A protein surface rich in glutamate poses an awkward problem for a binder. Carboxylates are well solvated, so covering them costs energy unless salt bridges or hydrogen bonds replace the water, while any nonpolar patch nearby needs quite different partners. The target here, a predicted nucleotidyltransferase from Eubacteriales (possibly just one domain of it), presented such a mixed surface to a nanobody. All structures and binding effects described below came from computation, not from measurement.

Target sequence: MIDDKLKIELETIFSKYAEIEKVLLFGSRARGDNRYNSDIDLCIFGEGVTHLILAKINMDVNELNTCLSFDILSINELSKKELIDNILKEGVVIYNEEIR

Starting nanobody: EVQLVESGGGLVQPGGSLRLSCAASGFTFSDYAMSWVRQAPGKGLEWIGRIRRDGRAAYNPSLKSLVTISRDNSKNTLYLQMNSLRAEDTATYYCARRKNPDDFNYYNPEKSYYWGQGTTVTVSS

In the starting model, binder R50 in CDR2 formed salt bridges with target E21, E97 and E98, and binder R98 in CDR3 also paired with target E21. The CDR2 arginines R52, R53 and R56 hydrogen-bonded to the target's backbone. From CDR3, Y106 rested on a hydrophobic patch formed by target I75, I84 and L88, and Y107 hydrogen-bonded to target D85. Each mutant was built on, and compared with, the best design so far, called the incumbent.

## Mutant 1: R53K+A58L+Y106H

R53K+A58L+Y106H ranked far worse than the starting design. Binder R53 had gripped the backbone of target E97, A58 in CDR2 had lain against target A18 and E19, and Y106 had covered the hydrophobic patch. The mutant could not be placed reliably, so the shorter cation, the bulkier leucine and the more polar ring all remained suspects.

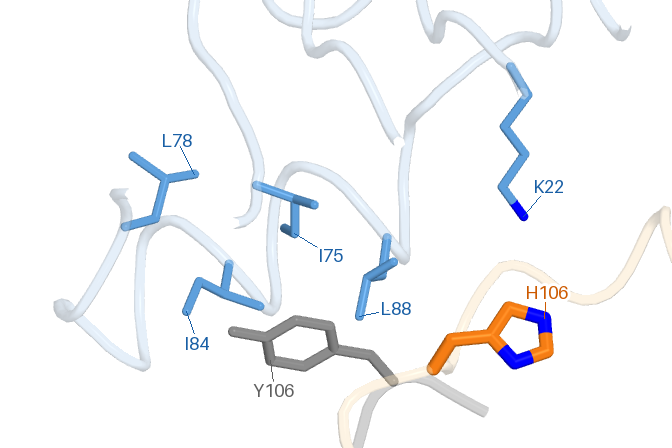
Y106H is shown with the old side chain in gray, the new one in orange, and target K22, I75, L78, I84 and L88 in blue. These views use one predicted model apiece and draw its polar contacts as dashes; the text follows the consensus of the predictions, so the two can differ.

## Mutant 2: F104V

F104V left predicted affinity about where it was. This CDR3 residue only grazed target K22, whether phenylalanine or valine, which suggested that the ring had contributed little. Binder Y107 stopped packing against target D85 at no evident cost. The change was not kept.

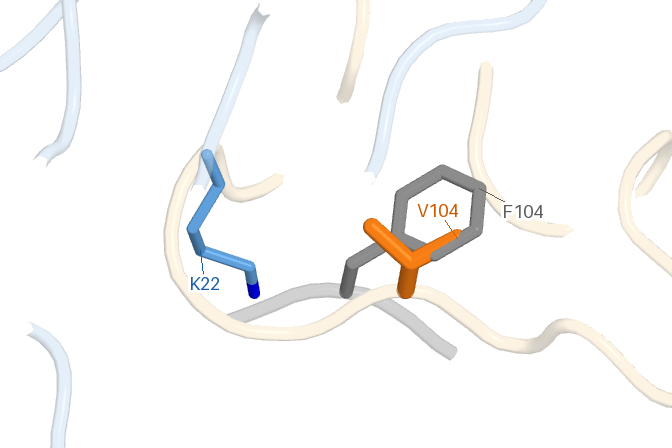
F104V is shown beside target K22.

## Mutant 3: A58Y+D102T+F104Q

A58Y+D102T+F104Q was predicted to impair binding severely, and no trustworthy pose emerged. In CDR3, D102 had touched target I99, while F104 had been marginal. A tyrosine may have been too large for the space that binder A58 occupied beside target A18 and E19, but that change was never tested alone.

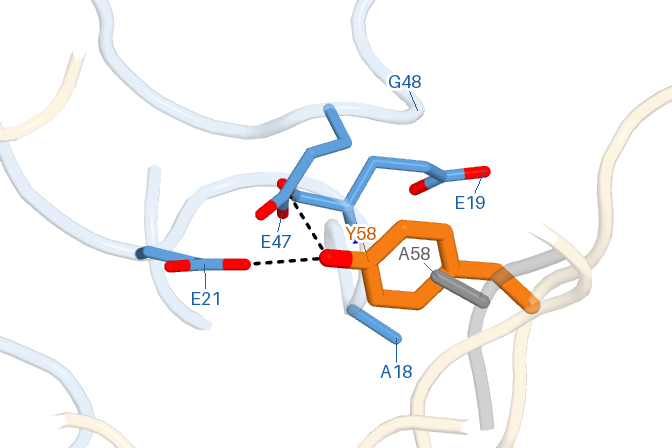
A58Y appears with target A18, E19, E21, E47 and G48.

## Mutant 4: Y106R

Y106R ranked about level with the incumbent and was not adopted. The arginine still lay against target I75 and I84, gave up L88, and hydrogen-bonded to the backbone of target I75 and L78. Binder Y107 again lost its packing on target D85. Arginine has a nonpolar stem and a polar tip, so its new bonds may have offset the lost packing.

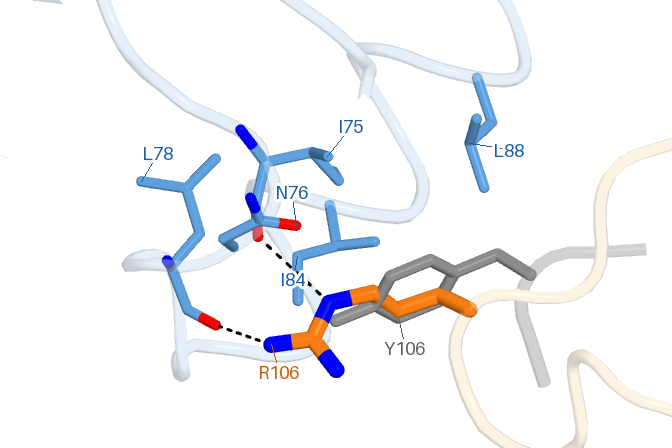
Y106R is drawn with target I75, N76, L78, I84 and L88.

## Mutant 5: R56H+Y106W

With R56H+Y106W, predicted affinity fell sharply. Histidine may have been too short to reach the backbone of target S15 as binder R56 had, and tryptophan may have fitted the hydrophobic patch poorly. The modelled complex was too uncertain to distinguish these explanations.

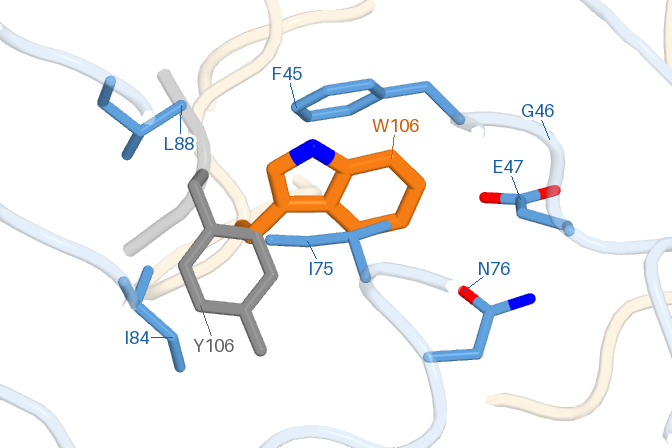
Y106W is shown with target residues including F45, I75, I84 and L88.

## Mutant 6: R56M

R56M made no appreciable difference in silico, so the incumbent stayed. Methionine exchanged the hydrogen bond to the backbone of target S15 for packing on target A18. Binder R52 took over the S15 bond while releasing target Y95, and binder D102 came away from target I99. A neighbour's ability to step in may explain why R56 was dispensable.

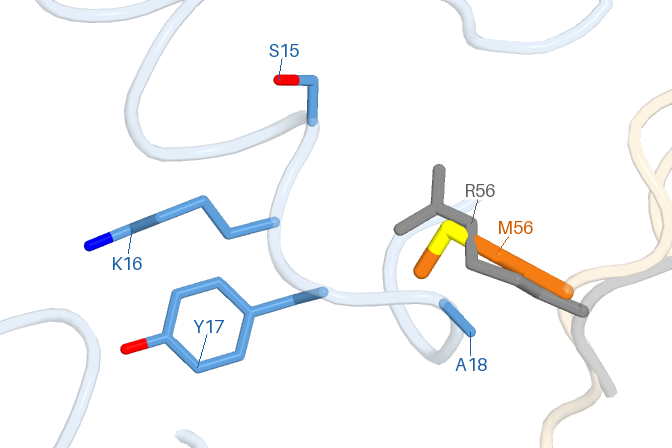
R56M appears alongside target S15, K16, Y17 and A18.

## Mutant 7: R53L+Y106L

R53L+Y106L underperformed badly in silico and yielded no dependable structure of the complex. Binder R53 had contacted target E97 and E98, an acidic stretch to which a leucine side chain could offer neither charge nor hydrogen bonds. At binder position 106, leucine was suitably nonpolar but shorter than tyrosine. Either change could have been responsible.

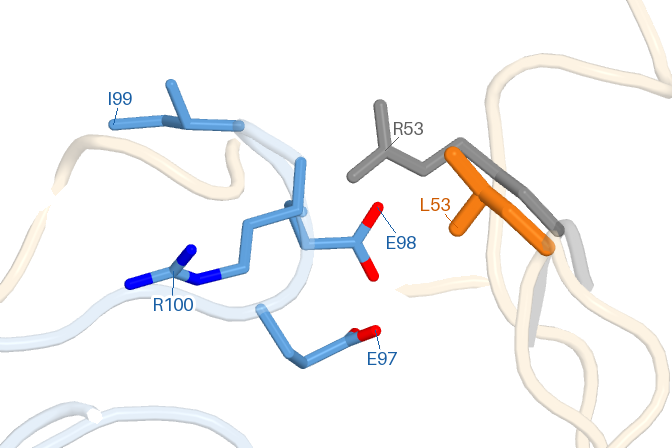
R53L is shown with target E97, E98, I99 and R100.

## Mutant 8: D102P

D102P ranked lower than the incumbent. The aspartate had leaned on target I99, whereas the proline's contacts could not be established. Because proline restricts the backbone and removes an amide hydrogen, a distorted CDR3 loop was a plausible cause.

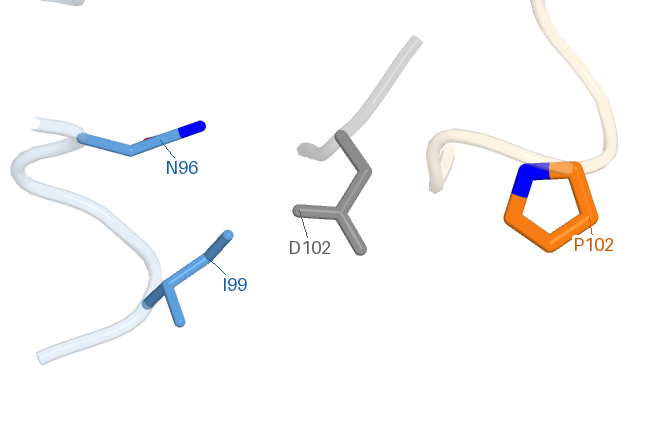
D102P is laid onto the earlier design's pose, near target N96 and I99.

## Mutant 9: F104V+N105D

F104V+N105D outperformed the starting design in silico and became the incumbent. Where phenylalanine had merely brushed target K22, valine packed against K22 and L88. The backbones of binder P101 and D103 gained hydrogen bonds to the same lysine, although binder D102 lost its packing on target I99.

F104V alone had been neutral, so the gain required N105D, at least alongside valine. Yet this CDR3 position made no lasting contact with the target before or after. The aspartate probably acted indirectly, perhaps by shifting the loop or making it more attractive to the lysine.

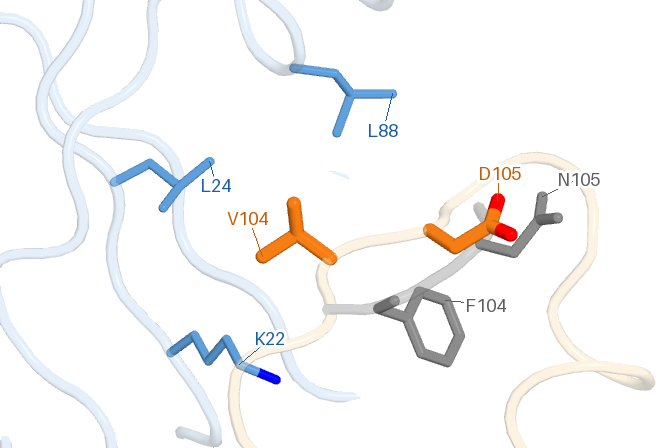
F104V+N105D is drawn with target K22, L24 and L88.

## Mutant 10: R50W+R98K+D102Q

R50W+R98K+D102Q was predicted to impair binding. Binder W50 packed against target E21, E97 and E98 and hydrogen-bonded to the backbone of target A18, but it could not replace the arginine's salt bridges. Binder K98 lost the bridge to target E21 while remaining near the positive target K22, and Q102 settled against target I99. Covering carboxylates without pairing them was a likely cost, though no single change was isolated.

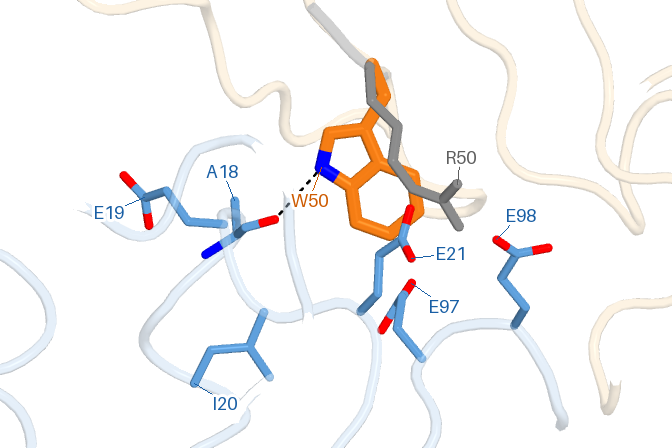
R50W is shown among target A18, E19, I20, E21, E97 and E98.

## Mutant 11: D103L+Y106S

Predicted affinity fell steeply for D103L+Y106S, and the binding geometry was left unresolved. Serine was probably too small to cover target I75, I84 and L88 as tyrosine had. Leucine might also have disturbed the part of CDR3 where the D103 backbone met target K22.

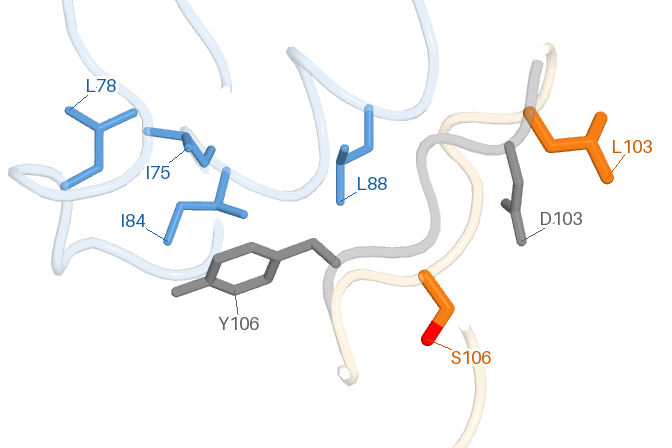
D103L+Y106S appears with target I75, L78, I84 and L88.

## Mutant 12: D103S

D103S ranked better and was carried forward with F104V+N105D. Serine preserved the backbone hydrogen bond to target K22, which needed no acidic side chain. Binder V104 gained packing on target L24, while binder R53 lost packing on target R100. The contacts at position 103 itself did not explain the gain, but a smaller, neutral residue may have let the neighbouring valine sit better.

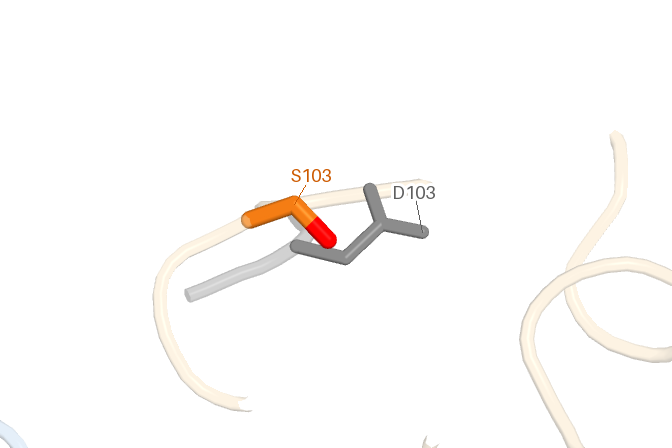
D103S is shown alone, with no target residue near enough to draw.

## Mutant 13: Y32H+S112N

Y32H+S112N ranked far lower than the new incumbent. Position 32 in CDR1 only skimmed target E98 in either form, and position 112 in CDR3 had no stable target contact. Packing was lost elsewhere, between binder R50 and target E98, binder V104 and target F45, and binder Y106 and target I84. The changed residues' own contacts offered no explanation, though one or both may have helped support the binding loops.

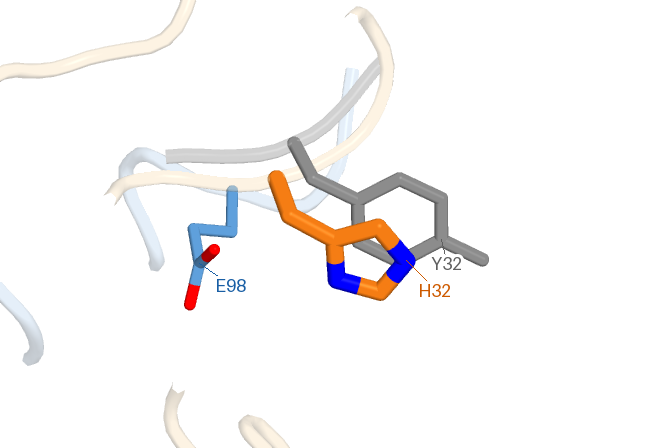
Y32H is drawn next to target E98.

## Mutant 14: A33V+R50L

A33V+R50L underperformed by a wide margin in silico, with no credible placement on the target. Binder A33 in CDR1 had nestled against target E98 and hydrogen-bonded to it through the backbone, so a branched valine may have been crowded there. Leucine, meanwhile, could not supply the charge with which binder R50 had bridged target E21, E97 and E98.

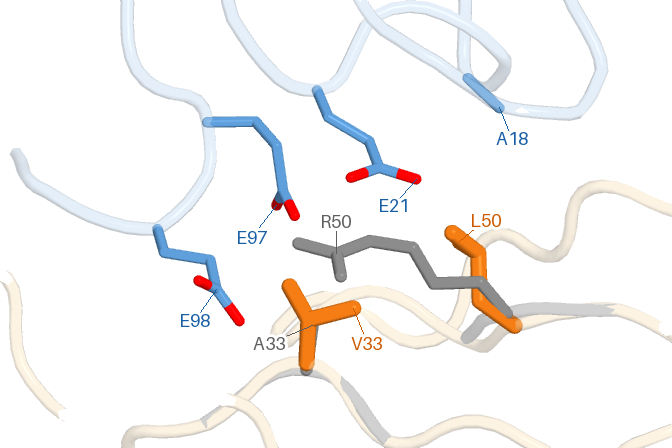
A33V+R50L is superimposed on the earlier design's pose, with target A18, E21, E97 and E98.

## Mutant 15: A33G+V104F

A33G+V104F was predicted to impair binding greatly. Glycine lost the alanine's contacts with target E98, and the restored phenylalanine kept none of the valine's packing on target K22, L24 and F45. The backbone bonds from binder P101 and S103 to target K22 also vanished, as did the contact of binder Y107 with target L88. This was consistent with a loop that now fitted best around valine, although A33G could have shared the blame.

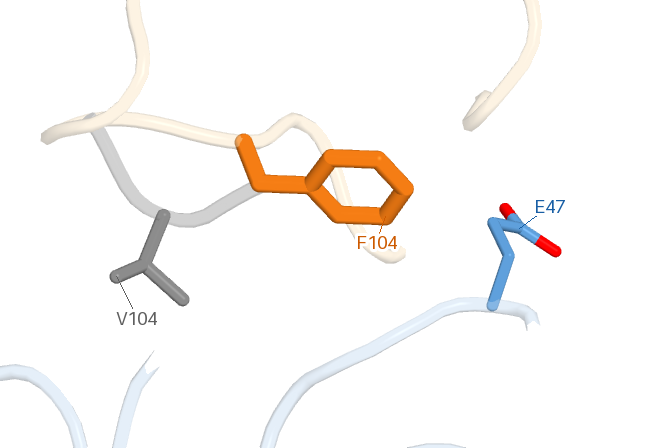
V104F is shown near target E47, with the old binder laid onto the new pose.

## Mutant 16: A33I+R50L+Y106Q

A33I+R50L+Y106Q ranked much worse. Together the changes added bulk beside target E98, removed a cation from the glutamate cluster and replaced the ring on the hydrophobic patch with a polar amide. Any of these could have hurt, and the pose was too doubtful to interpret.

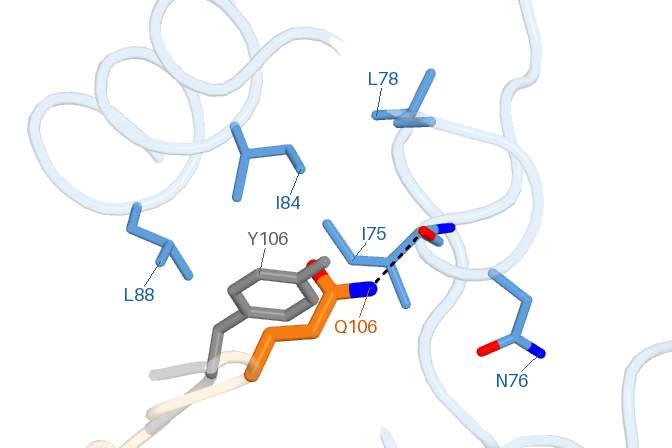
Y106Q appears with target I75, N76, L78, I84 and L88.

## Mutant 17: R50K

Predicted affinity fell with R50K. Lysine retained the salt bridge to target E97 but lost those to E21 and E98, hydrogen-bonding instead to the backbone of target A18 and E19. Binder A33 lost its packing on target E98, and binder P101 its bond to target N96. New contacts from binder Y106 to target F45 and G46, and from binder Y107 to target I84, did not compensate. Charge alone therefore seemed insufficient here, perhaps because arginine's broad guanidinium group can span carboxylates more readily than lysine's amine.

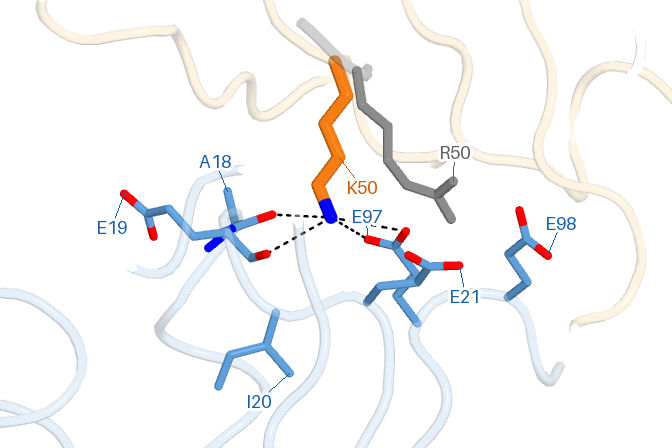
R50K is drawn among target A18, E19, I20, E21, E97 and E98.

## Mutant 18: R50N+R53H+P101V

R50N+R53H+P101V ranked far lower, and its position on the target remained uncertain. It removed arginines that had faced target E21, E97 and E98, along with a CDR3 proline whose backbone had bonded to target K22 and N96. Lost charge pairing and a looser loop were both reasonable explanations.

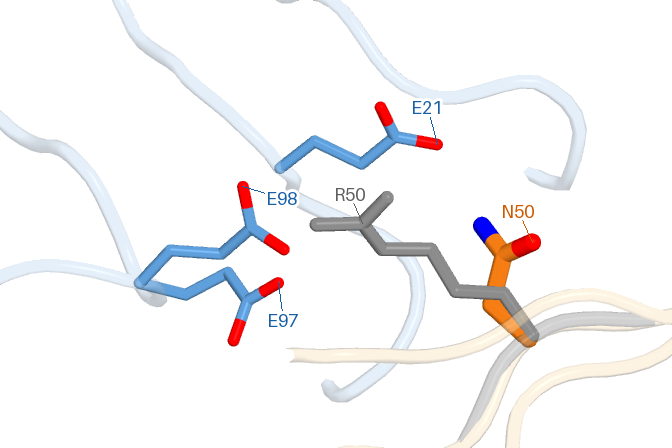
R50N is overlaid on the earlier design's pose, beside target E21, E97 and E98.

## Mutant 19: R52Y+D102Q+Y106F

With R52Y+D102Q+Y106F, predicted affinity rose, and all three changes were kept. Binder R52 had bridged to target E97 and hydrogen-bonded to target Y95 and the Y17 backbone. Tyrosine instead bonded to the backbone of target A18 and I20, packing against A18, E97 and E98. Binder F106 held the same hydrophobic patch without a hydroxyl, while Q102 touched target I99 more lightly than the aspartate had.

The neighbours also rearranged. Binder R50 traded target E97 and E98 for E47 while keeping E21, and binder R53 engaged target I99. The tyrosine's mix of packing and hydrogen bonding may have helped, but the credit belonged to the combination.

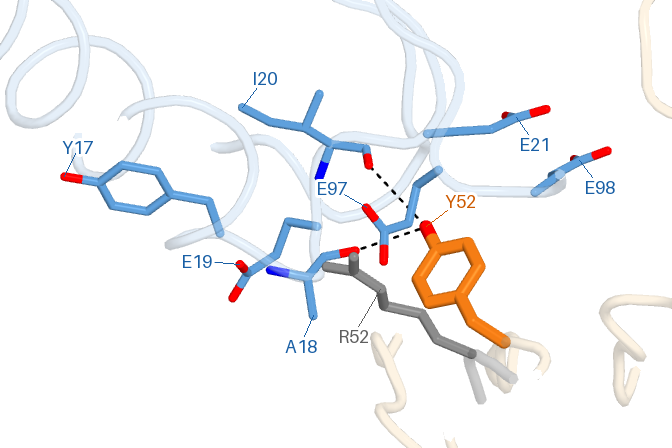
R52Y is shown with target residues including Y17, A18, I20, E97 and E98.

## The resulting design

Mutant 19 was the overall best. It carried R52Y+D102Q+D103S+F104V+N105D+Y106F, ranked far better than the starting nanobody, and had a confidently predicted interface.

Final nanobody: EVQLVESGGGLVQPGGSLRLSCAASGFTFSDYAMSWVRQAPGKGLEWIGRIYRDGRAAYNPSLKSLVTISRDNSKNTLYLQMNSLRAEDTATYYCARRKNPQSVDFYNPEKSYYWGQGTTVTVSS

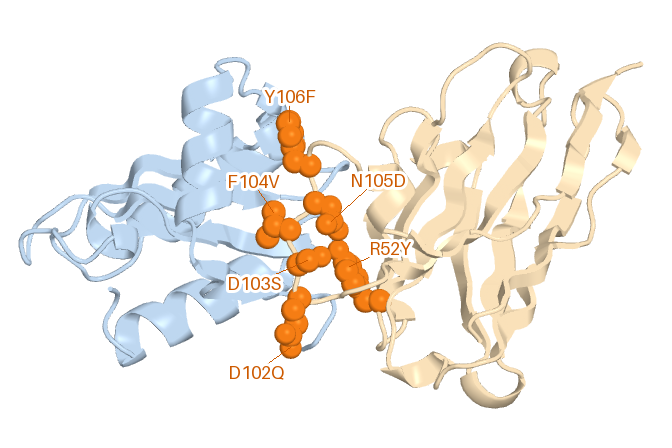
The whole final complex shows the target in pale blue and the binder in pale orange, with side chains that differ from the start as orange spheres.

## What the predictions favored

At the acidic part of the target, the predictions favored well-placed arginines. The clearest case was binder R50, which paired with target E21 in both the starting and final designs. Every mutant that replaced it ranked lower, even with lysine. In the final model, binder R98 bridged target E21 and E98, while binder R53 and Y52 hydrogen-bonded to target backbone. Alanine was retained at binder positions 33 and 58, where space appeared limited. The evidence for these other positions came only from combined changes.

At the nonpolar part, the predictions favored phenylalanine or tyrosine at binder position 106 against target I75, I84 and L88, with arginine tolerated. They also favored a compact V104 against target L24 and F45, flanked by binder S103 and D105 in a loop whose backbone engaged target K22.

The changes to avoid were replacing binder R50 and putting proline at position 102. With less certainty about individual causes, the predictions also disfavored removing binder R53, resizing A33 or A58, placing small polar side chains at 106, and altering Y32 and S112 together, despite their scant contact with the target.